Antibody variants against a Frankiaceae aminotransferase

The target is an aminotransferase from Frankiaceae, possibly one domain of it: MAAFTVDARGRRCPLPIIELARRIGELDLAATLVLWADDPAADLDVPAWCRMRAQELVATRALPTGGTAYLVRRLT

The starting antibody Fv, numbered sequentially along each chain: VH: QVQLVQSGAEVKKPGASVKVSCKAFGYTFTDYTIHWVRQAPGQGLEWVGWIYPGNGGTNYAQKFQGRVTMTRDTSISTAYMELSRLRSDDTAVYYCARLWDLFQPEDENDYWGQGTMVTVSS VL: DIQMTQSPSSVSASVGDRVTIACRASQSILKNLNWYQQRPGKAPQLLIYAANNLQSGVPSRFSGSGSGTDFTLTINSLQPEDFATYYCQQNYDTSQTFGGGTKLEIK

In silico complex, binder last:
């Protein structure tokens, strides 16, 4: 279960990624957060950020309100 | 505590429509997607679609596009599924369910209605 | 819609056996794969979520594995109550689809 949700809908990249980077530091290791974003660029940027920062993109899901939810686990 | 209660069994003729209701109890109706899943006698589960009661947004399985309509009435916490131009292979138990999802708040459980048998026969 | 192919369609096994059920997605769904158990005459019940996480109250003899397109449900040391039909289900995209089911029957 995710510790919290970061709602970045309505924001253009890189703002959703900046919020993700800031908020993941609030997690314990192995804990998860959910990021909501609706900028189409996030579909590429979130997976890339996770790979670059050695975090896990566990799952994604289309939001019923539009946009995508990203479940991210802190590994480091 | 969370409960989904469905309307009763229906018998319909081919070409008719059926509307099944699903009343939600024990949680904030507008926060969670309601899925409709059917199961023909002796067959597997078949996803029909979902409705998000918060904004009324829907998504239907491609097989049902043009024949299914999902609506809700937030004042009575009730979701509806209407299937039109019925044929005999629409005979099934129709479930509403709040399916577990990693991205929705609270409870990790699924909640299923009791099912509504819809029989289509001439 | 993402197609979910489940195999085998049925399996006959004895109490104490180990059973493995496979599910394959037509495209990568990461770990957006759930497993359901359905006993005759009952609504389905969530068993495993996000590929490998046991639902609360599910015995540890159940396990899930996989990521991407190929997923496995394993039941170690079958018990009488495990004879049921098992479905995989993806919730990756806006459509959600179930596998065709695997009926687990007692020998």
């Amino acid at each position: 279960m995710a510790a919290f949700t970061v709602d970045a809908r309505g924001r253009r990249c890189p703002l959703p990624i900046i919020e993700l980077a800031r908020r993941i530091g609030e997690l314990d290791l192995a804990a998860t957060l959910v990021l909501w974003a609706d900028d189409p660029a996030a579909d590429l940027d979130v997976p890339a950020w996770c790979r670059m920062r050695a975090q896990e993109l566990v799952a994604t899901r289309a939001l019923p309100t539009g946009g995508t939810a990203y479940l991210v686990r802190r590994l480091t | 505590q969370v409960q989904l209660v469905q309307s009763g069994a229906e018998v319909k003729k081919p070409g008719a429509s059926v509307k099944v209701s699903c009343k939600a109890f024990g949680y904030t109706f507008t926060d969670y997607t309601i899925h409709w899943v059917r199961q023909a006698p002796g067959q597997g589960l078949e996803w029909v679609g979902w409705i998000y009661p918060g904004n009324g947004g829907t998504n239907y399985a491609q097989k049902f596009q043009g024949r299914v309509t999902m609506t809700r009435d937030t004042s009575i916490s009730t979701a509806y599924m209407e299937l039109s131009r019925l044929r005999s292979d629409d005979t099934a138990v129709y479930y509403c369910a709040r399916l577990w999802d990693l991205f929705q708040p609270e409870d990790e459980n699924d909640y299923w209605g009791q099912g509504t048998m819809v029989t289509v026969s001439s | 819609d993402i197609q979910m192919t489940q195999s085998p369609s049925s399996v006959s096994a004895s109490v104490g056996d180990r059973v493995t059920i496979a599910c394959r997605a037509s495209q990568s769904i990461l770990k957006n794969l759930n497993w359901y158990q359905q006993r005759p005459g009952k609504a389905p019940q969530l068993l495993i979520y996000a590929a490998n996480n046991l639902q609360s109250g599910v015995p540890s003899r159940f396990s899930g594995s996989g990521s991407g397109t190929d997923f496995t449900l394993t039941i170690n040391s079958l018990q009488p109550e495990d004879f049921a039909t098992y479905y995989c289900q993806q919730n990756y995209d806006t459509s959600q689809t179930f596998g065709g089911g695997t009926k687990l029957e007692i020998k």

All structures and binding outcomes here are computed predictions, and none has been measured.

Is a design with heavy His35Trp and heavy Asn55Tyr predicted to gain or lose affinity compared with the starting antibody, our first reference? His35 grazes target Arg61, and Asn55 grazes target Pro64 and Thr65.

Result: It is predicted to lose affinity. The model cannot place it reliably on the target. Both replacements are larger, so crowding at either site is plausible.

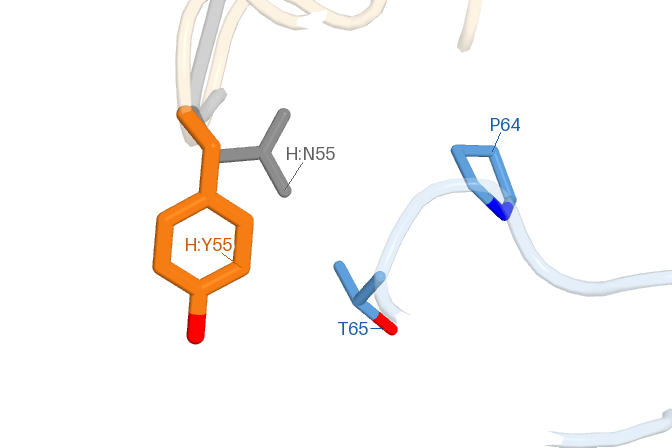
Heavy Asn55Tyr beside target Pro64 and Thr65, with the old side chain gray, the new one orange and target residues blue. Dashes in these pictures mark polar contacts in a single prediction; only those that persist from model to model count as bonds in the text.

Does a design with heavy Glu108Lys and light Asn91Asp bind less well in the model? Glu108 has only faint contact with target Met1, as does Asn91 with target Thr60 and Arg61.

Result: No, it is predicted to bind far better, and becomes the reference. Lys108 still only brushes Met1, but Asp91 rests against Arg61 and forms a backbone hydrogen bond with it. Elsewhere, heavy Asn55 and Leu102 gain hydrogen bonds to target Pro64 and Trp36, respectively, while heavy Asp101 loses its packing against Arg61. An acid probably suits the positive arginine, though neither change is tested alone.

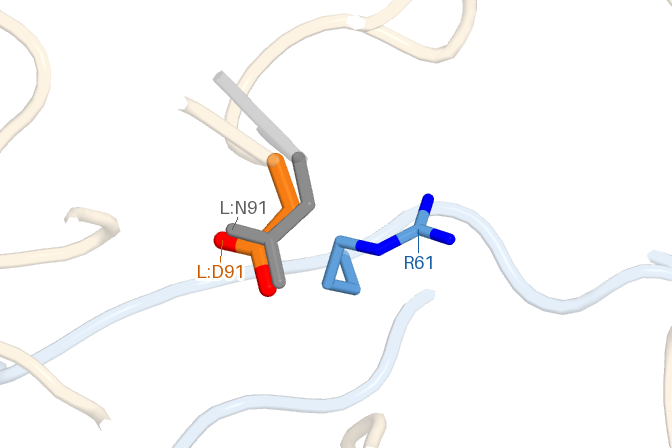
Light Asn91Asp beside target Arg61.

Are heavy Phe103Gln and light Leu30Val expected to increase affinity? In the reference, Phe103 lies against target Trp36, Leu63, Pro64 and Thr65, while Leu30 covers target Leu57 and Ala59.

Result: No, a large decrease is expected, and no dependable bound arrangement emerges. Valine may be too short to cover the same hydrophobic patch, or glutamine may fit poorly where the ring sat.

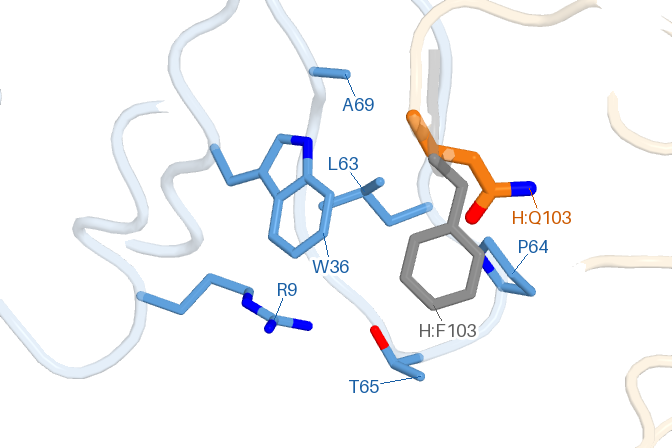
Heavy Phe103Gln among target Trp36, Leu63, Pro64 and Thr65.

Should we expect heavy Lys108Asp with light Asp93Tyr to keep, gain or lose binding? Lys108 just reaches target Met1, and Asp93 just reaches target Arg61.

Result: The design is expected to lose binding. Asp108 packs against Met1, while Tyr93 finds no lasting partner. Removing an acid near Arg61, or restoring one at heavy 108, may cost more than the added packing returns.

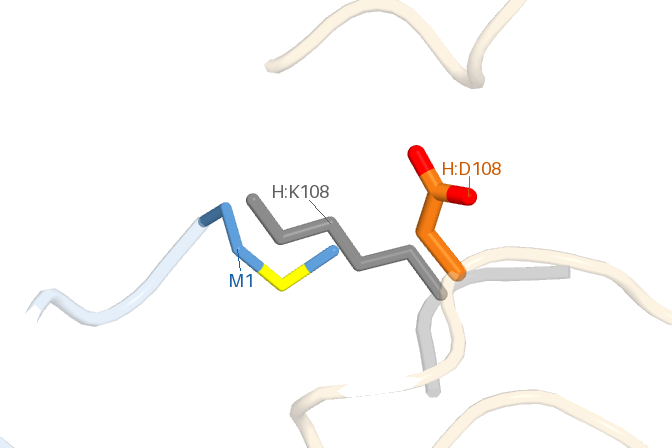
Heavy Lys108Asp beside target Met1.

Is a design with heavy Tyr52Val and light Asp91Trp predicted to be a stronger or weaker binder? Tyr52 leans on target Pro64 and Thr65, and Asp91 both packs and hydrogen-bonds with target Arg61.

Result: Far weaker, by prediction, with no reliable placement on the target. Valine lacks the flat aromatic face that suits proline, and tryptophan puts bulk where an acid met arginine. Either could account for the loss.

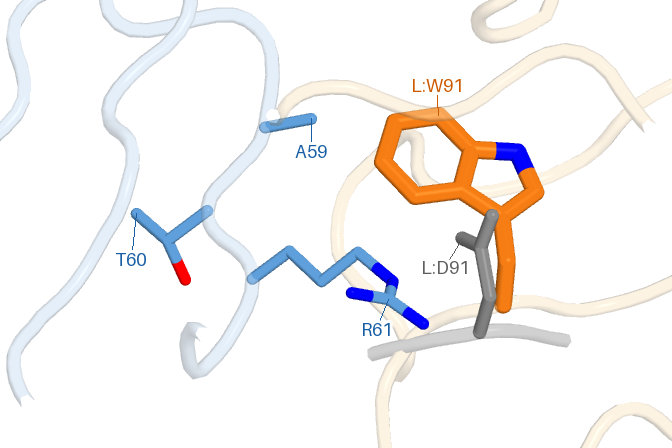
Light Asp91Trp near target Ala59, Thr60 and Arg61.

Could light Leu30Phe and light Thr94Ile boost predicted binding? Leu30 sits on target Leu57 and Ala59, whereas Thr94 only skims target Ala62.

Result: No, they are predicted to reduce binding sharply. The modelled complex is too uncertain to show new contacts. A rigid phenyl ring may fit this target strand less well than leucine, although Ile94 could also contribute.

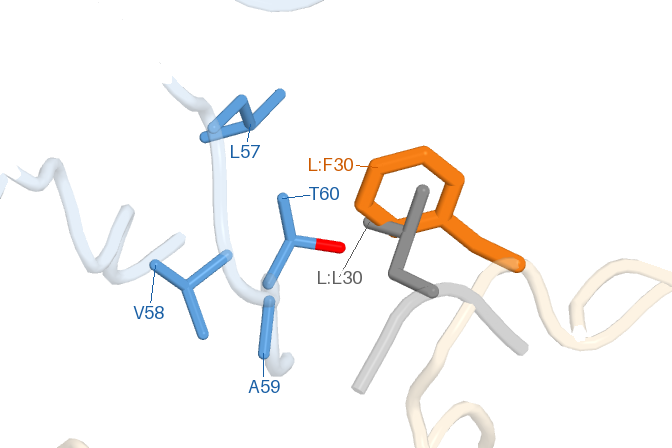
Light Leu30Phe along target Leu57 through Thr60.

Do heavy Leu102Met and light Asp93Tyr raise or lower the predicted affinity? Leu102, in the third heavy binding loop, nestles among target Ala59, Thr60, Arg61, Ala69 and Leu71, with a backbone hydrogen bond to target Trp36. Asp93 lightly touches Arg61.

Result: The predicted affinity falls greatly, and the model finds no convincing fit. The earlier design containing Tyr93 suffers less, which suggests that methionine fills this site less well than branched leucine. The accompanying changes differ, so this remains an inference.

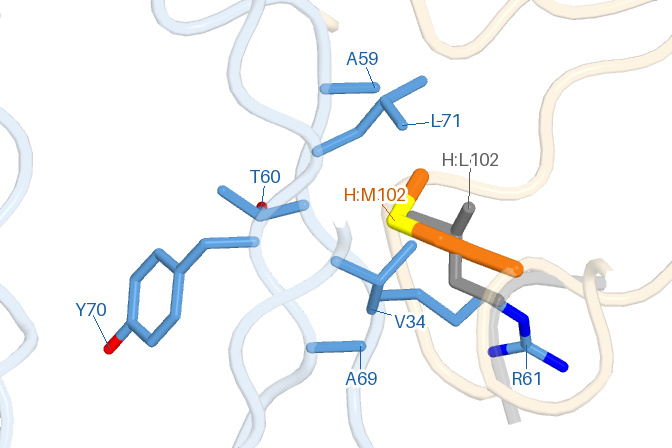
Heavy Leu102Met among target Ala59, Thr60, Arg61, Ala69 and Leu71.

Does the model have a design with heavy Thr33Phe and heavy Leu102Pro binding less well than the reference? Thr33 grazes target Pro64, and Leu102 spans the target strands bearing Ala59 and Leu71.

Result: Yes, it is predicted to bind far less well, and its position on the target is unresolved. Proline restricts the backbone, removes its amide hydrogen and lacks leucine's reach, so it may disrupt the loop. Phe33 could add crowding.

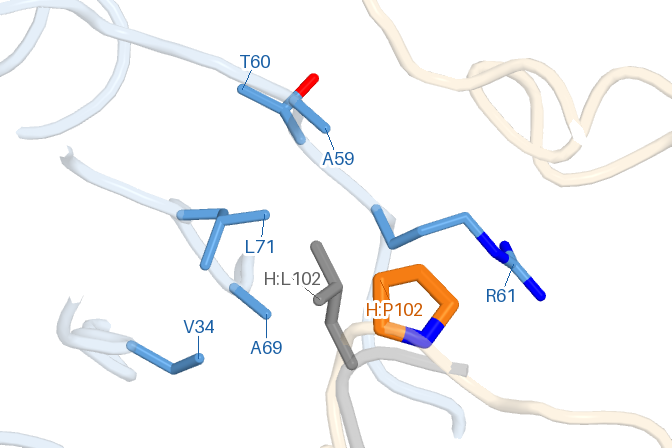
Heavy Leu102Pro, laid onto the reference's pose, near target Ala59, Thr60, Arg61, Ala69 and Leu71.

Is an increase in affinity expected from light Lys31Tyr and light Thr94Tyr? Lys31 forms a salt bridge with target Glu56, packs and pairs backbones with target Val58, and lies near the like charge of target Arg73. Thr94 brushes target Ala62.

Result: No, a large decrease is expected. Tyr31 still rests on Val58 and Tyr94 settles against Ala62, but the salt bridge and backbone pairing disappear, as do the hydrogen bonds from heavy Asn55 and Leu102. Aromatic packing apparently cannot replace these polar links.

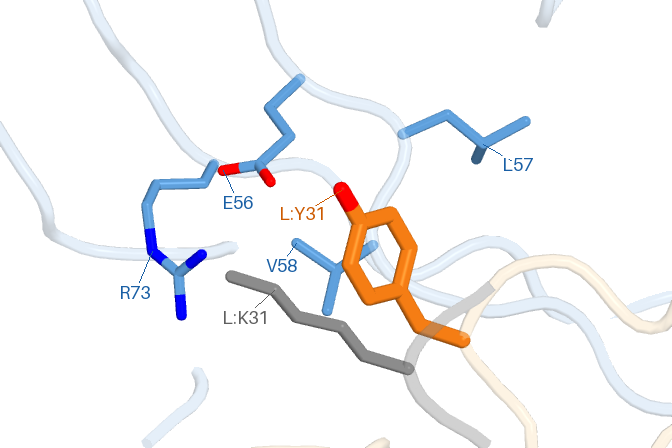
Light Lys31Tyr beside target Glu56, Leu57, Val58 and Arg73.

Would you expect heavy Phe103Ser with heavy Lys108Ile to keep, gain or lose binding? Phe103 presses against target Trp36 and the stretch from Leu63 to Thr65, while Lys108 scarcely meets target Met1.

Result: The design is expected to gain binding, and becomes the reference. Ser103 only skims Trp36, Leu63 and Pro64, and Ile108 has no steady contact. However, heavy Asp101 regains its packing against target Arg61 and light Asp93 gains a backbone hydrogen bond to it, while heavy Leu102 loses packing against target Ala69. A small residue at 103 may let the loops settle around Arg61, though Ile108 may share the credit. The phenyl ring thus appears dispensable, casting more suspicion on light Val30 in the earlier Phe103Gln design.

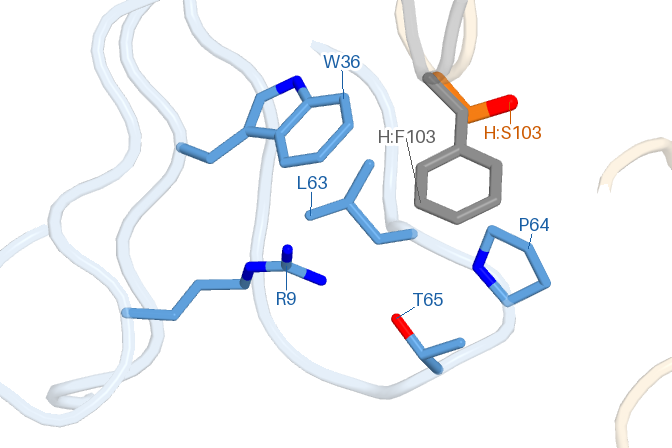
Heavy Phe103Ser near target Trp36, Leu63, Pro64 and Thr65.

Do light Asp91Tyr and light Tyr92Trp make a stronger or weaker predicted binder? Asp91 holds target Arg61 through packing and a backbone hydrogen bond, while Tyr92 has glancing contact with target Thr60 and Arg61.

Result: A far weaker one is predicted, without a trustworthy bound structure. As with Trp91, an aromatic ring replaces the small acid beside Arg61, so lost charge and added bulk are plausible causes. Trp92 may matter too.

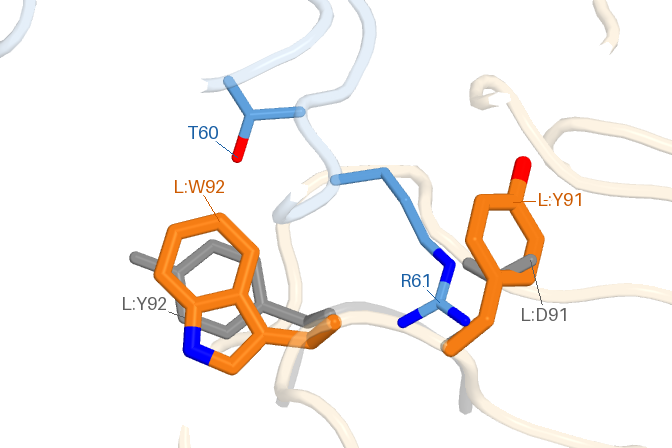
Light Asp91Tyr and Tyr92Trp beside target Thr60 and Arg61.

Could heavy Glu106Leu and light Leu30Ser strengthen modelled binding? Glu106 hydrogen-bonds to the backbone and side chain of target Thr5, and Leu30 covers target Leu57 and Ala59.

Result: No, they are predicted to weaken it greatly, and the model settles on no clear complex. Leucine's side chain cannot hydrogen-bond, and serine offers little hydrophobic surface, so both changes may remove something useful.

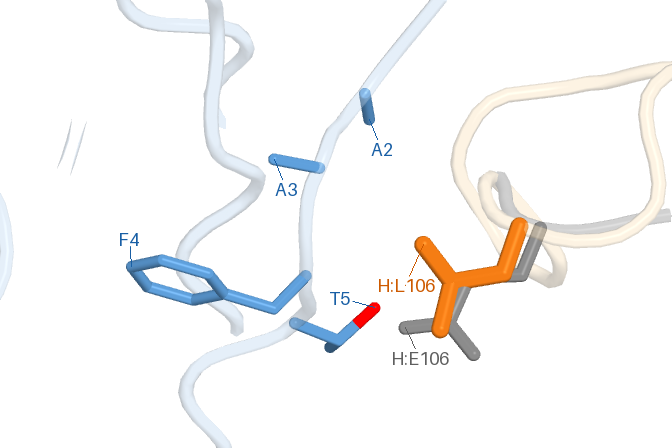
Heavy Glu106Leu near target Ala2 through Thr5.

Is a design with heavy Glu106Asn and light Asn52Glu expected to gain or lose affinity? Glu106 hydrogen-bonds with target Thr5, while Asn52, in the second light binding loop, hardly reaches target Arg73.

Result: It is expected to gain affinity, and becomes the reference. Asn106 hydrogen-bonds to the backbone of target Met1 and Ala2, and Glu52 forms a salt bridge with Arg73. The new acid may also offset repulsion between Arg73 and light Lys31, but the contributions of the two changes cannot be separated.

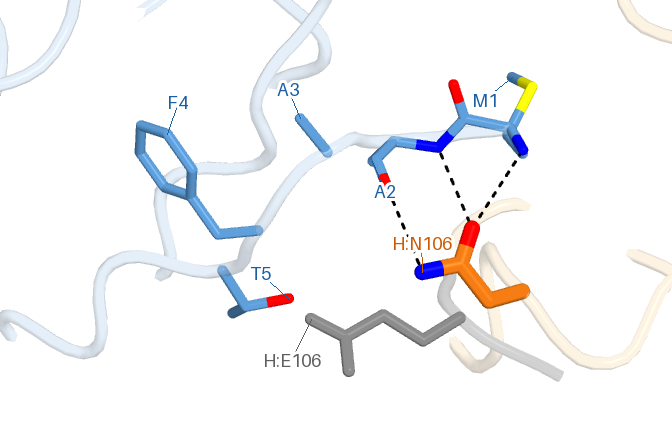
Heavy Glu106Asn near target Met1 through Thr5.

Is a design with heavy Asn106Lys and light Asp91Glu predicted to bind less well? Asn106 engages the backbone of target Met1 and Ala2, and Asp91 has a backbone hydrogen bond to target Arg61.

Result: Yes, less well in the model. Lys106 has no stable partner, whereas Glu91 keeps the hydrogen bond and packs against Arg61. Light Gln96 also gains packing there, as does heavy Ser103 against target Leu63. The lost bonds at 106 may outweigh these additions, or the longer acid may fit less well.

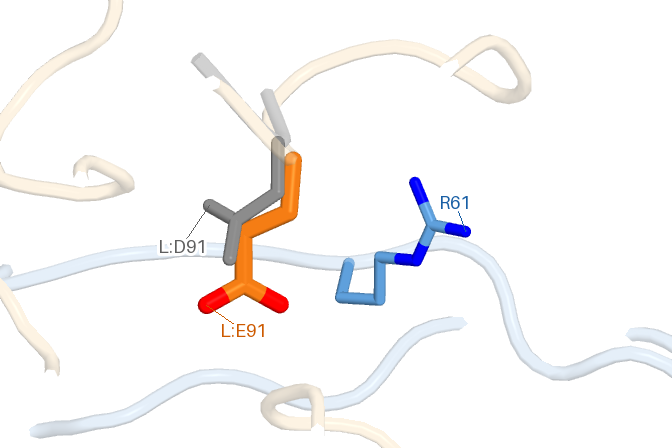
Light Asp91Glu beside target Arg61.

Are heavy Tyr52Phe and light Asp93Glu expected to raise affinity? Tyr52 lies against target Pro64 and Thr65, and Asp93 makes a backbone hydrogen bond to target Arg61.

Result: No, about the same affinity is expected, so the reference stays. Both replacements keep those contacts, and light Thr94 gains a backbone hydrogen bond to Arg61. The tyrosine hydroxyl and the exact length of this acid seem to matter little.

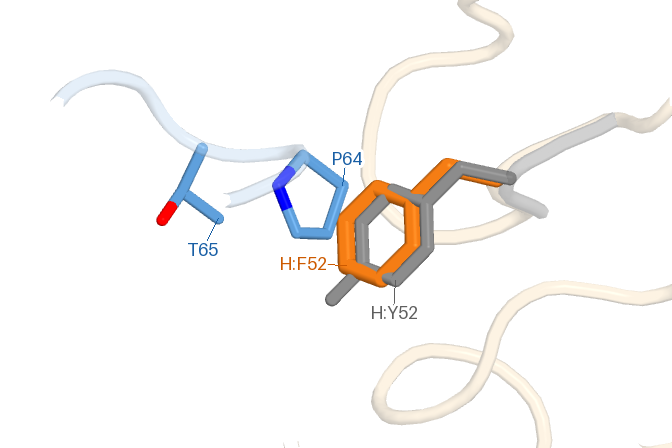
Heavy Tyr52Phe beside target Pro64 and Thr65.

The best design overall differs from the start by heavy Phe103Ser, Glu106Asn and Glu108Ile, and light Asn52Glu and Asn91Asp. It is predicted to bind far better than the start, with a confidently modelled interface.

Its sequence: VH: QVQLVQSGAEVKKPGASVKVSCKAFGYTFTDYTIHWVRQAPGQGLEWVGWIYPGNGGTNYAQKFQGRVTMTRDTSISTAYMELSRLRSDDTAVYYCARLWDLSQPNDINDYWGQGTMVTVSS VL: DIQMTQSPSSVSASVGDRVTIACRASQSILKNLNWYQQRPGKAPQLLIYAAENLQSGVPSRFSGSGSGTDFTLTINSLQPEDFATYYCQQDYDTSQTFGGGTKLEIK

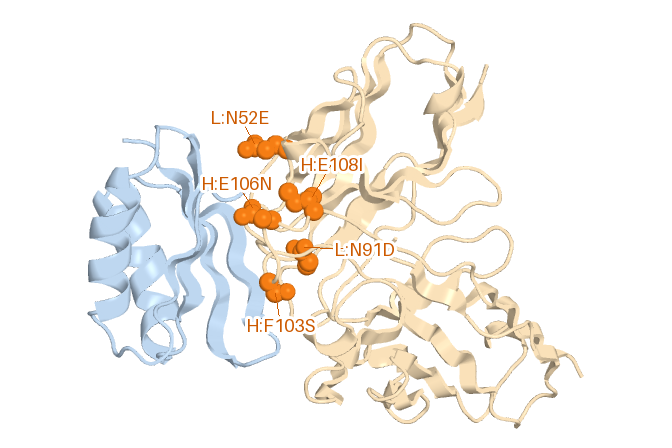
The whole final complex, with the target pale blue, the binder pale orange and side chains that differ from the start as orange spheres.

What, then, does this target want? The predictions favor complementary charges along its strands: heavy Asp101, light Asp91 and an acid at light 93 around target Arg61, light Lys31 opposite target Glu56, and light Glu52 opposite target Arg73.

For packing, they favor leucine at light 30 over target Leu57 and Ala59, leucine at heavy 102 between target Ala59 and Leu71, and an aromatic ring at heavy 52 against target Pro64 and Thr65. Asparagines at heavy 55, heavy 106 and light 32 supply hydrogen bonds to the target backbone. A small serine at heavy 103 is favored together with isoleucine at heavy 108, which rests against target Met1 in the final complex.

The predictions argue against replacing either leucine or light Lys31, putting aromatic side chains at light 91 or 93, and placing leucine or lysine at heavy 106. Because every change comes paired with another, each preference is an inference, but together they favor matched charge and close fit over added bulk.